Scientist: How can a nanobody hold a protein surface where charged side chains sit among greasy and aromatic ones? Our target is uridine kinase from Bacillales.

Its sequence is: MITSLEELMDKFNVIPRKQKTLILGIDGGGASGKSTLAQKLQMINENVTVVHMDDFYKPSDERELIDHRNEIGANWDWRRVGTQVLSPLKNDMPSQYQKYDWDRDKMAEWSTVLVGGIVIIEGCYSIRKELSHLYDILIWVDSPREFRLERGVKRDGNSNRQMWENVWLPAEDRYFEIQQPTEYADIIIDGTGQIGNISKFEVNVISDPNGLTE

The starting nanobody is: QVQLVESGGGLAQAGGSLRLSCAASGRTFGINIMAWFRQPPGKEREFVAAGTRNMSVTYYADSVKGRFTISRDNAKNTVYLQMNSLKPEDTAVYYCAADTYLGSGDGSRPLYWGQGTQVTVSS

Predicted starting complex, target first:
């Protein structure tokens, strides 16, 4: 079903609140369009705050200790997303969280998220099963594997195709296969078409089993 | 900025072994994946092997699986490609590559490349 993001936002604004802050997760594979979607939602409603999973990247000395075979998405400190952002907001307390500094490779700047409005946690692994119960709405931006490959190659150049095929897509497939986010997401948005175009404000809702957008 | 320097190439006989090295310098804390590629004479560059930063997950092209091993020296920011049971078909310029994750909202993953090292396998 094609809808405008403004109409979608209108639906979010009227959902009965379990706490003062409506808490959304936006997840999807690389090149799915999830970050552009979050940015557009913030552009159309000043009461939207976006918290990026990339702010929860671990310093390199911690990443050295991760067994990626057994710890999916553990380069991102998803436990800290839960403790510093999601749990406080769920209990009507402001969030205070520390951002990873990509230039200095350390935890540095603190940010505050005020109670109220809409808070979006955006990024791959954001709606993982360990966090999913802390959200009010779980959104998956779904793009077919081949579409993500072609979009990634178009963005990064053809020299990167073999990294996409042999490394980056298989790594993401492990998350999709083990946790199956499409099976528990509340809303699935089509990541193909115009979602990646910052100037277009229509989306195709391809799954909404609870009628949240109706 | 990441700089990659390969070494250890040379001449080997079929059935022999070589060990390639790739030394990474610069902003290496951003490296997510270290990889090896090769370009055979007159052919396109092709994937050989890759590993996560600490090598807890590794990937191999079918043509080298079981013969080549990617590994890392924890102390030196150096990645190795151990090449065993070499075949004339393994003759190529071998390139080290690293992706970096920049934390950008667009998901860009720039690749940094070394200059390459020649491996020649004679029958």
């Amino acid at each position: 079903m094609i809808t405008s993001l403004e109409e979608l936002m209108d639906k979010f604004n009227v959902i009965p609140r379990k706490q003062k802050t409506l808490i959304l997760g936006i997840d999807g594979g690389g090149a799915s369009g999830k970050s552009t979607l979050a940015q557009k939602l913030q552009m159309i409603n000043e009461n939207v705050t976006v918290v990026h999973m990339d702010d929860f990247y671990k310093p390199s000395d911690e990443r050295e200790l991760i067994d990626h075979r057994n710890e999916i998405g553990a380069n991102w400190d998803w436990r800290r997303v839960g403790t510093q952002v999601l749990s406080p907001l769920k209990n009507d307390m402001p969030s205070q969280y520390q951002k990873y500094d990509w230039d200095r490779d350390k935890m540095a700047e603190w940010s505050t998220v005020l109670v109220g409005g809409i808070v979006i946690i955006e990024g791959c692994y954001s709606i993982r099963k360990e966090l999913s119960h802390l959200y009010d709405i779980l959104i998956w931006v779904d793009s077919p594997r081949e579409f993500r490959l072609e979009r990634g190659v178009k963005r990064d150049g053809n020299s990167n195709r073999q990294m996409w095929e042999n490394v980056w897509l298989p790594a993401e497939d492990r998350y999709f296969e083990i946790q199956q986010p499409t099976e528990y997401a509340d809303i699935i948005i089509d990541g193909t078409g115009q979602i990646g175009n910052i100037s277009k404000f229509e989306v195709n809702v391809i799954s909404d089993p609870n009628g949240l957008t109706e | 900025q990441v700089q990659l320097v390969e070494s250890g190439g040379g001449l080997a006989q079929a059935g022999g072994s070589l060990r390639l090295s790739c030394a990474a310098s610069g902003r290496t804390f951003g490296i997510n994946i270290m990889a090896w590629f090769r370009q055979p004479p007159g052919k396109e560059r092709e994937f050989v092997a890759a590993g996560t930063r600490n090598m807890s997950v590794t990937y191999y092209a079918d043509s080298v699986k079981g013969r080549f091993t990617i590994s890392r020296d924890n102390a030196k920011n150096t990645v190795y490609l151990q090449m065993n049971s070499l075949k004339p078909e393994d003759t190529a310029v071998y390139y080290c590559a690293a992706d970096t994750y920049l934390g950008s909202g667009d998901g860009s993953r720039p690749l940094y490349w070394g200059q390459g090292t020649q491996v020649t396998v004679s029958s």

Colleague: It must cover nonpolar patches while finding partners for the charges it buries. All structures and binding outcomes here are computed predictions, not observations. Numbering is sequential along each chain, without an antibody scheme. Each mutant is compared with the template, the best design so far.

Scientist: Do you estimate that N54E with G105L strengthens, weakens or preserves binding?

Colleague: Weakens it greatly, by this estimate. In CDR2, N54 hydrogen-bonds to the backbone of target E64 and I66, while CDR3's G105 grazes target S35. Glutamate might be repelled by that acidic stretch, but the mutant cannot be placed reliably, so the cause is uncertain.

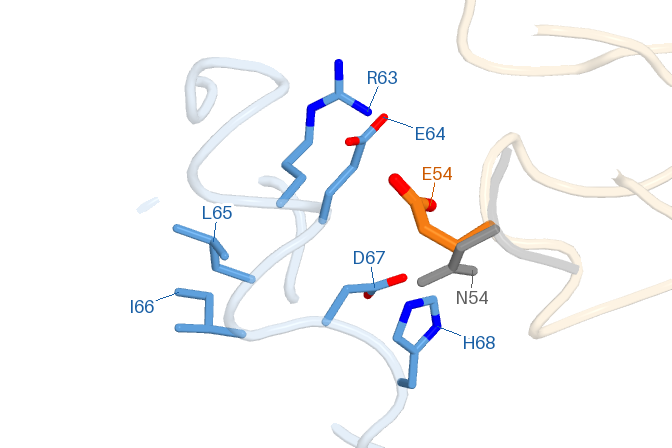
N54E beside target E64 and I66, with the old side chain gray, the new orange and target residues blue. These views use one predicted model apiece and draw its polar contacts as dashes; only those that persist from model to model count as bonds in the text.

Scientist: Is I33T with L111T an improvement?

Colleague: No, a predicted regression. Binder T33 still lies against target M163 and V167. Binder T111 hydrogen-bonds to target N160 but gives up leucine's packing on target N160, M163 and W168. Polar bonds may be poor compensation on this largely greasy patch.

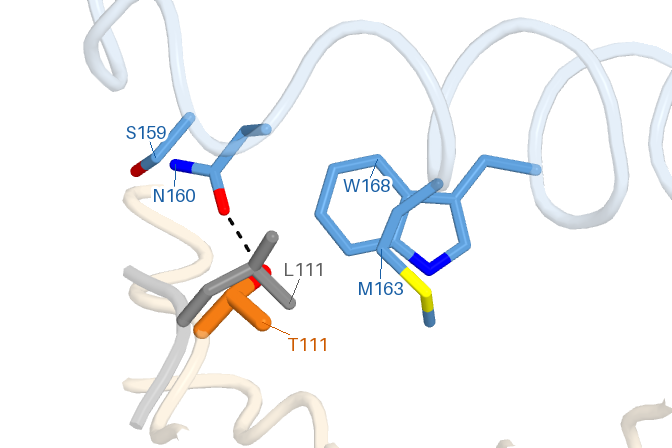
L111T near target N160, M163 and W168.

Scientist: Does Y101G with D106F weaken or strengthen the grip?

Colleague: Neither; the modelled grip is essentially unchanged. The binder loses tyrosine's hydrogen bond to target D54, its packing on target Y57, W76 and W102, and a backbone bond to target R155. New contacts may compensate: binder N32 bonds to target Y57 and R63, and binder L102 meets target W102. The template stays.

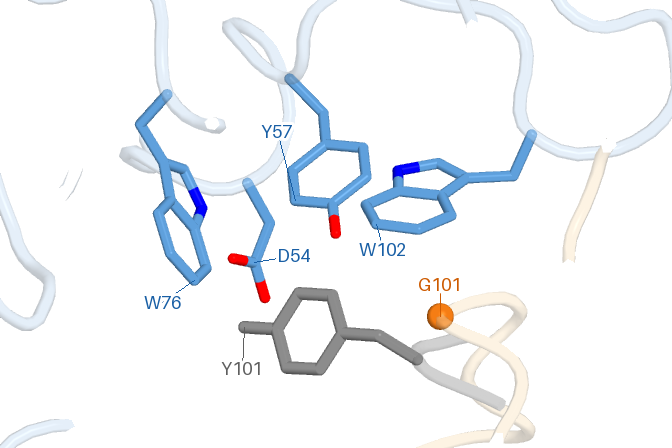
Y101G among target D54, Y57, W76 and W102.

Scientist: What is your estimate for I33W with A50L?

Colleague: Much weaker predicted binding. Binder I33 rests on target M163 and V167, and binder A50 brushes that same valine. Enlarging both could crowd the interface, though there is no dependable structure to check.

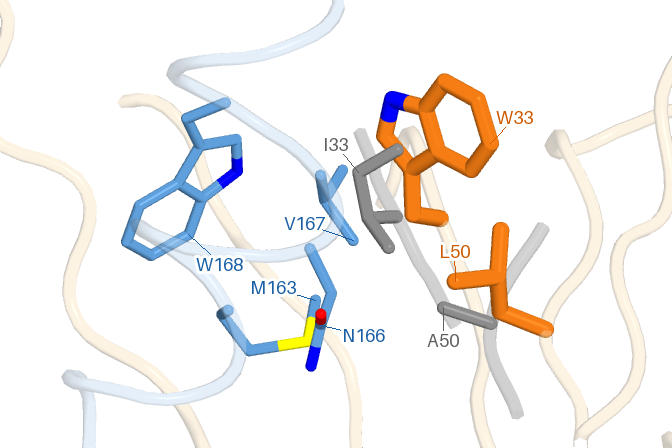
I33W and A50L near target M163 and V167.

Scientist: Does L102S with G103N improve binding?

Colleague: Yes, a predicted improvement, and this becomes the template. Binder position 102 only skims target W102 before and after, but binder N103 now lies against that ring, which glycine scarcely reached. The added packing plausibly helps, although neither change is tested alone.

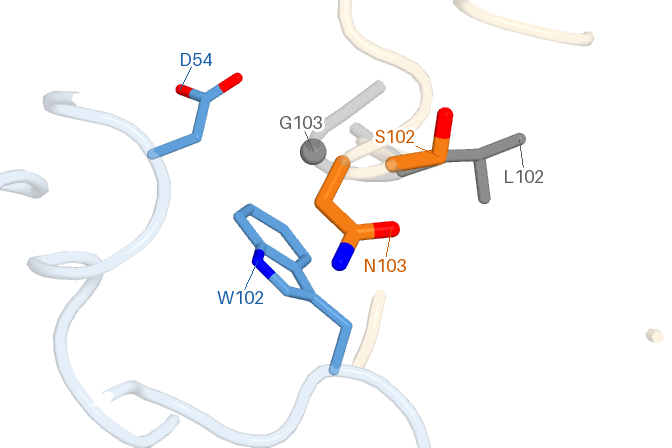
G103N and L102S beside target D54 and W102.

Scientist: Does R27V with N103D loosen or tighten the grip?

Colleague: Loosens it, in the model. Valine loses arginine's salt bridge and backbone hydrogen bond to target D103. The binder's new aspartate stops packing against target W102 and sits near target D54, where the negative charges probably repel.

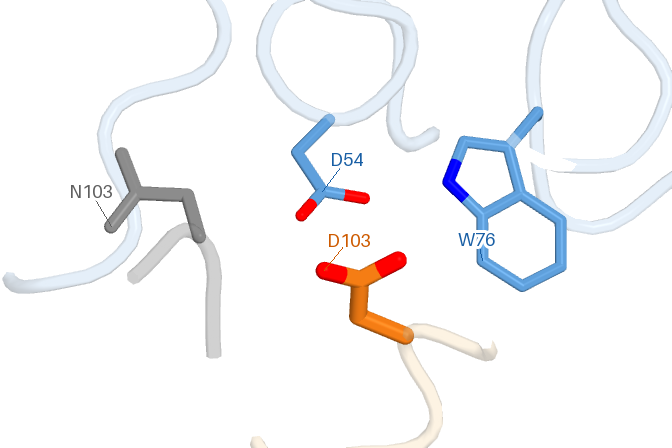
N103D near target D54 and W76, with the old binder laid onto the new pose.

Scientist: Would F29N with A50G strengthen, weaken or preserve binding?

Colleague: Weaken it, by this estimate. Binder N29 gains hydrogen bonds to target Y100 and the target W102 backbone, but loses phenylalanine's contact with target D103. Glycine removes a light touch on target V167. The lost nonpolar surface may outweigh the new bonds.

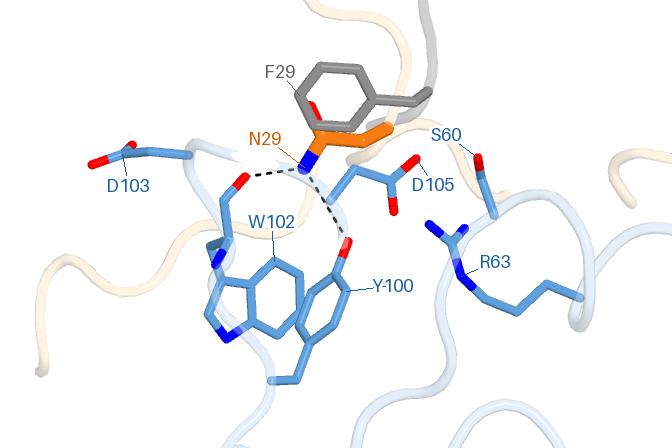
F29N among target R63, Y100, W102, D103 and D105.

Scientist: Is F29N an improvement when paired with N103H?

Colleague: No, a computed regression. Binder N29 keeps only the backbone bond to target R63, histidine loses asparagine's packing on target W102, and binder R27 loses its salt bridge. Both F29N mutants fare worse, which suggests the ring is useful.

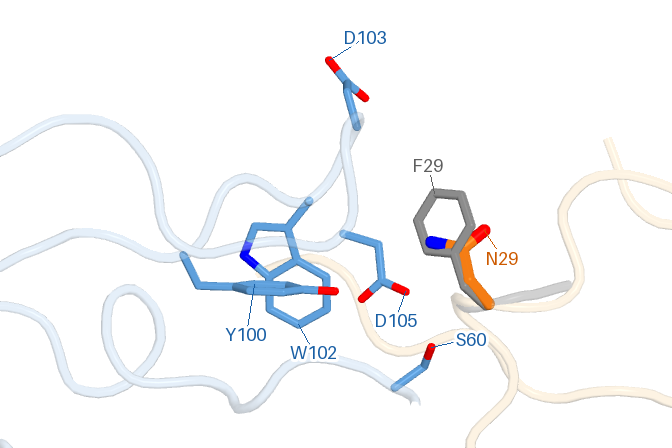
F29N near target Y100, D103 and D105.

Scientist: What does N32D with D99A do to the grip?

Colleague: Strengthens it, as predicted by the model, and both changes enter the template. CDR1's N32 made only glancing contacts; D32 hydrogen-bonds to target Y57 and forms a salt bridge with target R63. In CDR3, A99 loses aspartate's hydrogen bond to target W168 but keeps the packing, and binder A35 now meets target M163. Pairing one charge may help, as may removing another from greasy surroundings.

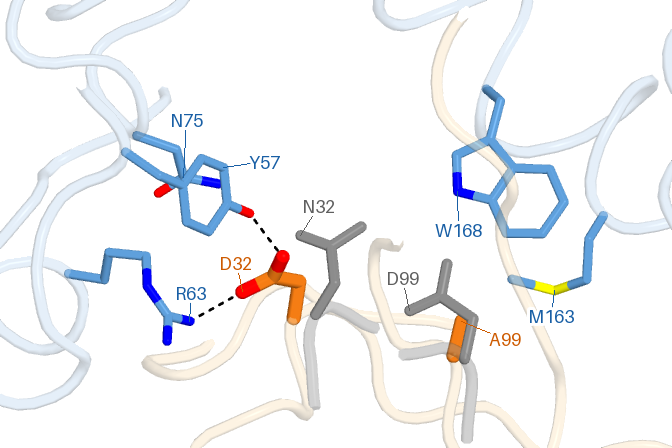
D99A and N32D with target Y57, R63, M163 and W168.

Scientist: How do you estimate Y59I with A99L affects binding?

Colleague: It is expected to weaken it sharply. In the template, Y59 covers target V167 and A99 fits against target W168. Losing the ring or overfilling alanine's space could be responsible, but the mutant has no trustworthy placement.

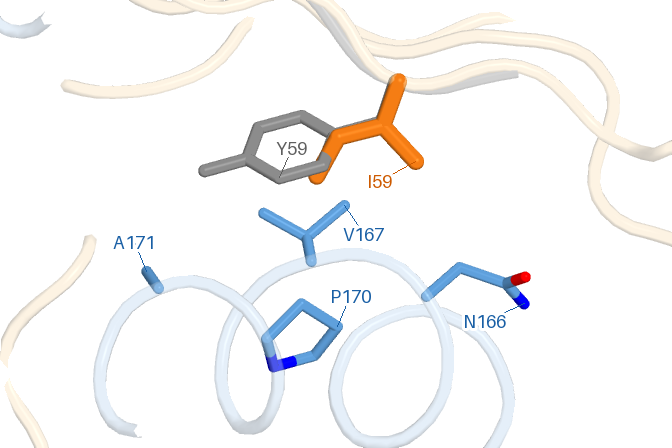
Y59I near target N166 and V167, with the mutant laid onto the earlier design's pose.

Scientist: Does D32T with Y59N represent an improvement?

Colleague: No, a large predicted regression. Threonine forfeits aspartate's bonds to target Y57 and R63. Binder N59 trades packing on target V167 for a hydrogen bond to the target N166 backbone. Either loss could matter.

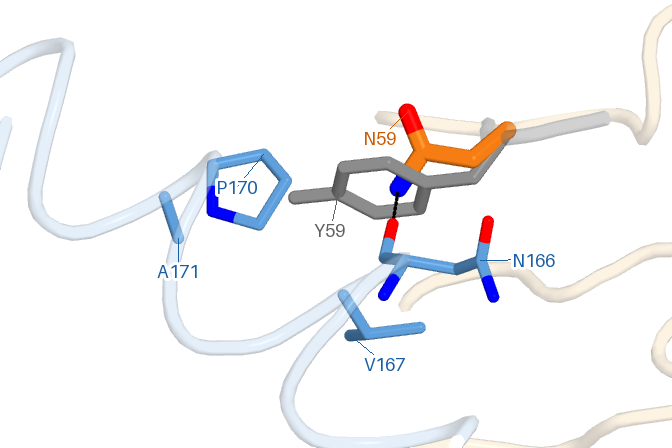
Y59N beside target N166 and V167.

Scientist: Does I31D with Y59V weaken or strengthen the hold?

Colleague: Weakens the modelled hold considerably. Binder position 31 hardly reaches target R63 either way. Binder V59 contacts target N166 instead of V167, and binder A35 and A99 come away from target M163 and W168. Nonpolar character alone may not replace tyrosine's reach.

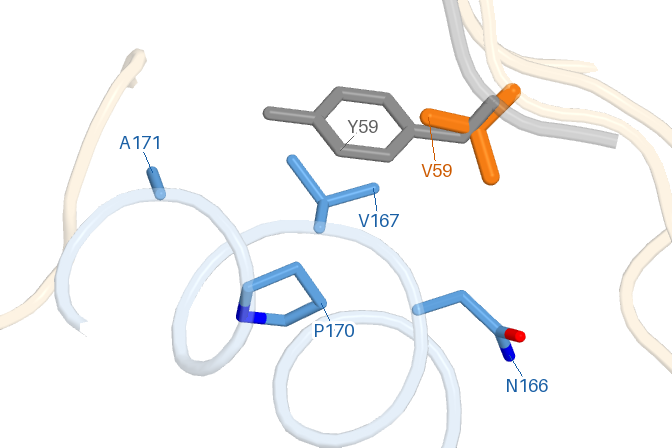
Y59V with target N166, V167 and P170.

Scientist: And your estimate for R53T with L111T?

Colleague: Far weaker binding, by this prediction. Binder R53 sits near the like charge of target R63, but replacing it sacrifices a salt bridge to target E64. Binder T111 again bonds to target N160 while leaving target M163, consistent with a preference for leucine here.

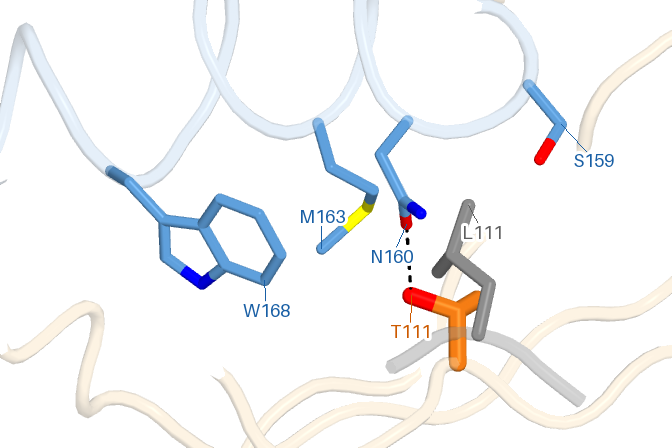
L111T beside target N160 and M163.

Scientist: Does Y59L with G105K bind better?

Colleague: No, it is predicted to bind much worse. Binder L59 loses target V167 and merely grazes target N166, while the lysine finds no lasting partner. Framework F47 also loses packing on target Q162 and V167, suggesting a wider disturbance along that helix.

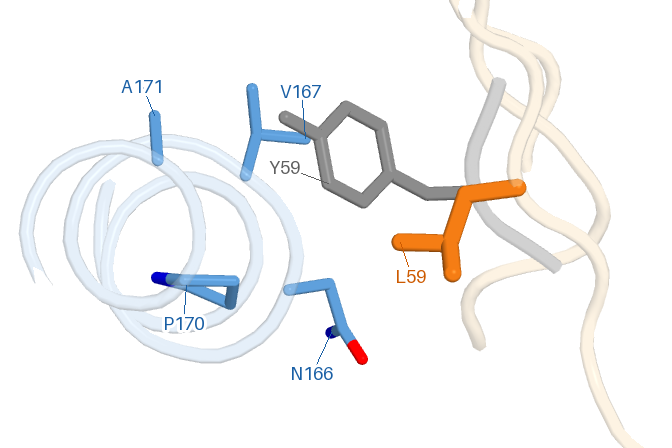
Y59L near target N166 and V167.

Scientist: Is the grip weaker or stronger with R53N and Y59W?

Colleague: Weaker, in the model. Binder N53 replaces the salt bridge to target E64 with a hydrogen bond, while binder W59 stays against target V167. The setback is smaller than with the other Y59 replacements, perhaps because a ring remains, though the accompanying changes differ.

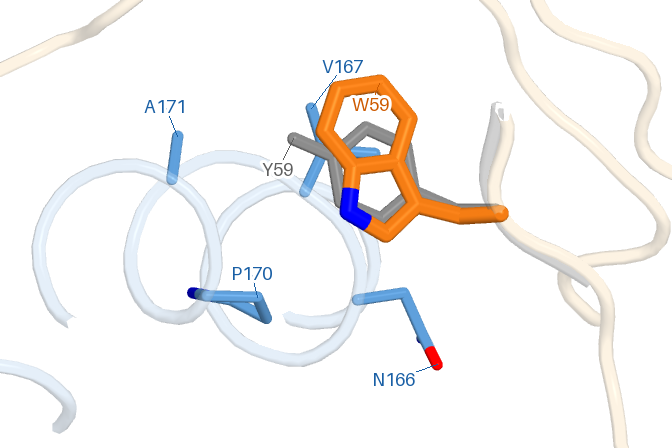
Y59W with target V167, P170 and A171.

Scientist: Do you expect I31T with Y101H to strengthen, weaken or preserve binding?

Colleague: Weaken it greatly, by this estimate. Binder position 31 still only brushes target R63. Histidine leaves tyrosine's aromatic pocket for target A171, and binder N103 loses target D54 and W102. Since the Y101G mutant held level, losing tyrosine is an incomplete explanation; a shift in CDR3 may contribute.

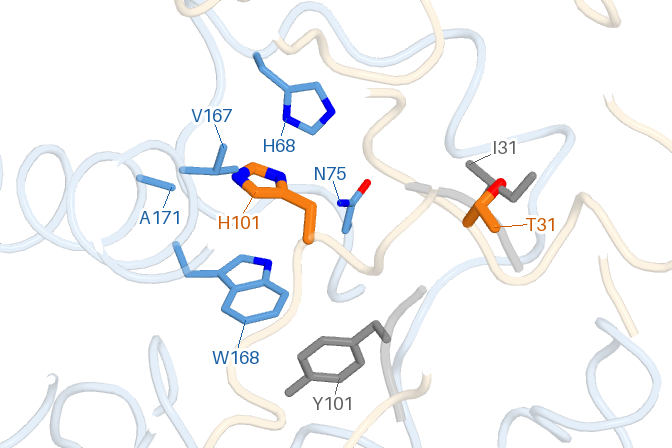
Y101H and I31T with target N75, W168 and A171, with the old binder laid onto the new pose.

Scientist: Which design is best overall?

Colleague: The template carrying N32D, D99A, L102S and G103N. It is predicted to bind far better than the start, with a confidently modelled interface.

Its sequence is: QVQLVESGGGLAQAGGSLRLSCAASGRTFGIDIMAWFRQPPGKEREFVAAGTRNMSVTYYADSVKGRFTISRDNAKNTVYLQMNSLKPEDTAVYYCAAATYSNSGDGSRPLYWGQGTQVTVSS

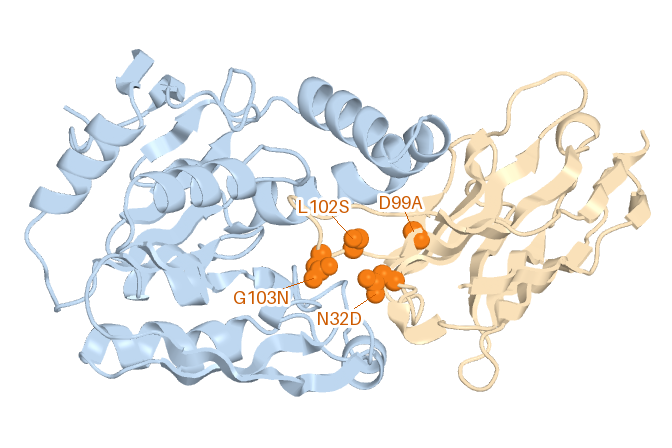
The final complex, with the target pale blue, the binder pale orange and side chains that differ from the start as orange spheres.

Scientist: So what does this target want from a binder?

Colleague: The changes come in pairs, so individual preferences are inferences. The predictions favor nonpolar cover over target M163, V167 and W168, supplied by binder I33, F47, L111, a small A99 and an aromatic Y59. They favor complementary charges: binder D32 with target R63, binder R53 with target E64, and binder R27 with target D103. They also favor keeping binder F29's ring and a neutral binder N103 against target W102. Binder Y101 fills the neighboring pocket, though one mutant does without it.

They disfavor added bulk at binder positions 33 and 50 together, new acids near target D54 or E64, and trading nonpolar packing for hydrogen bonds.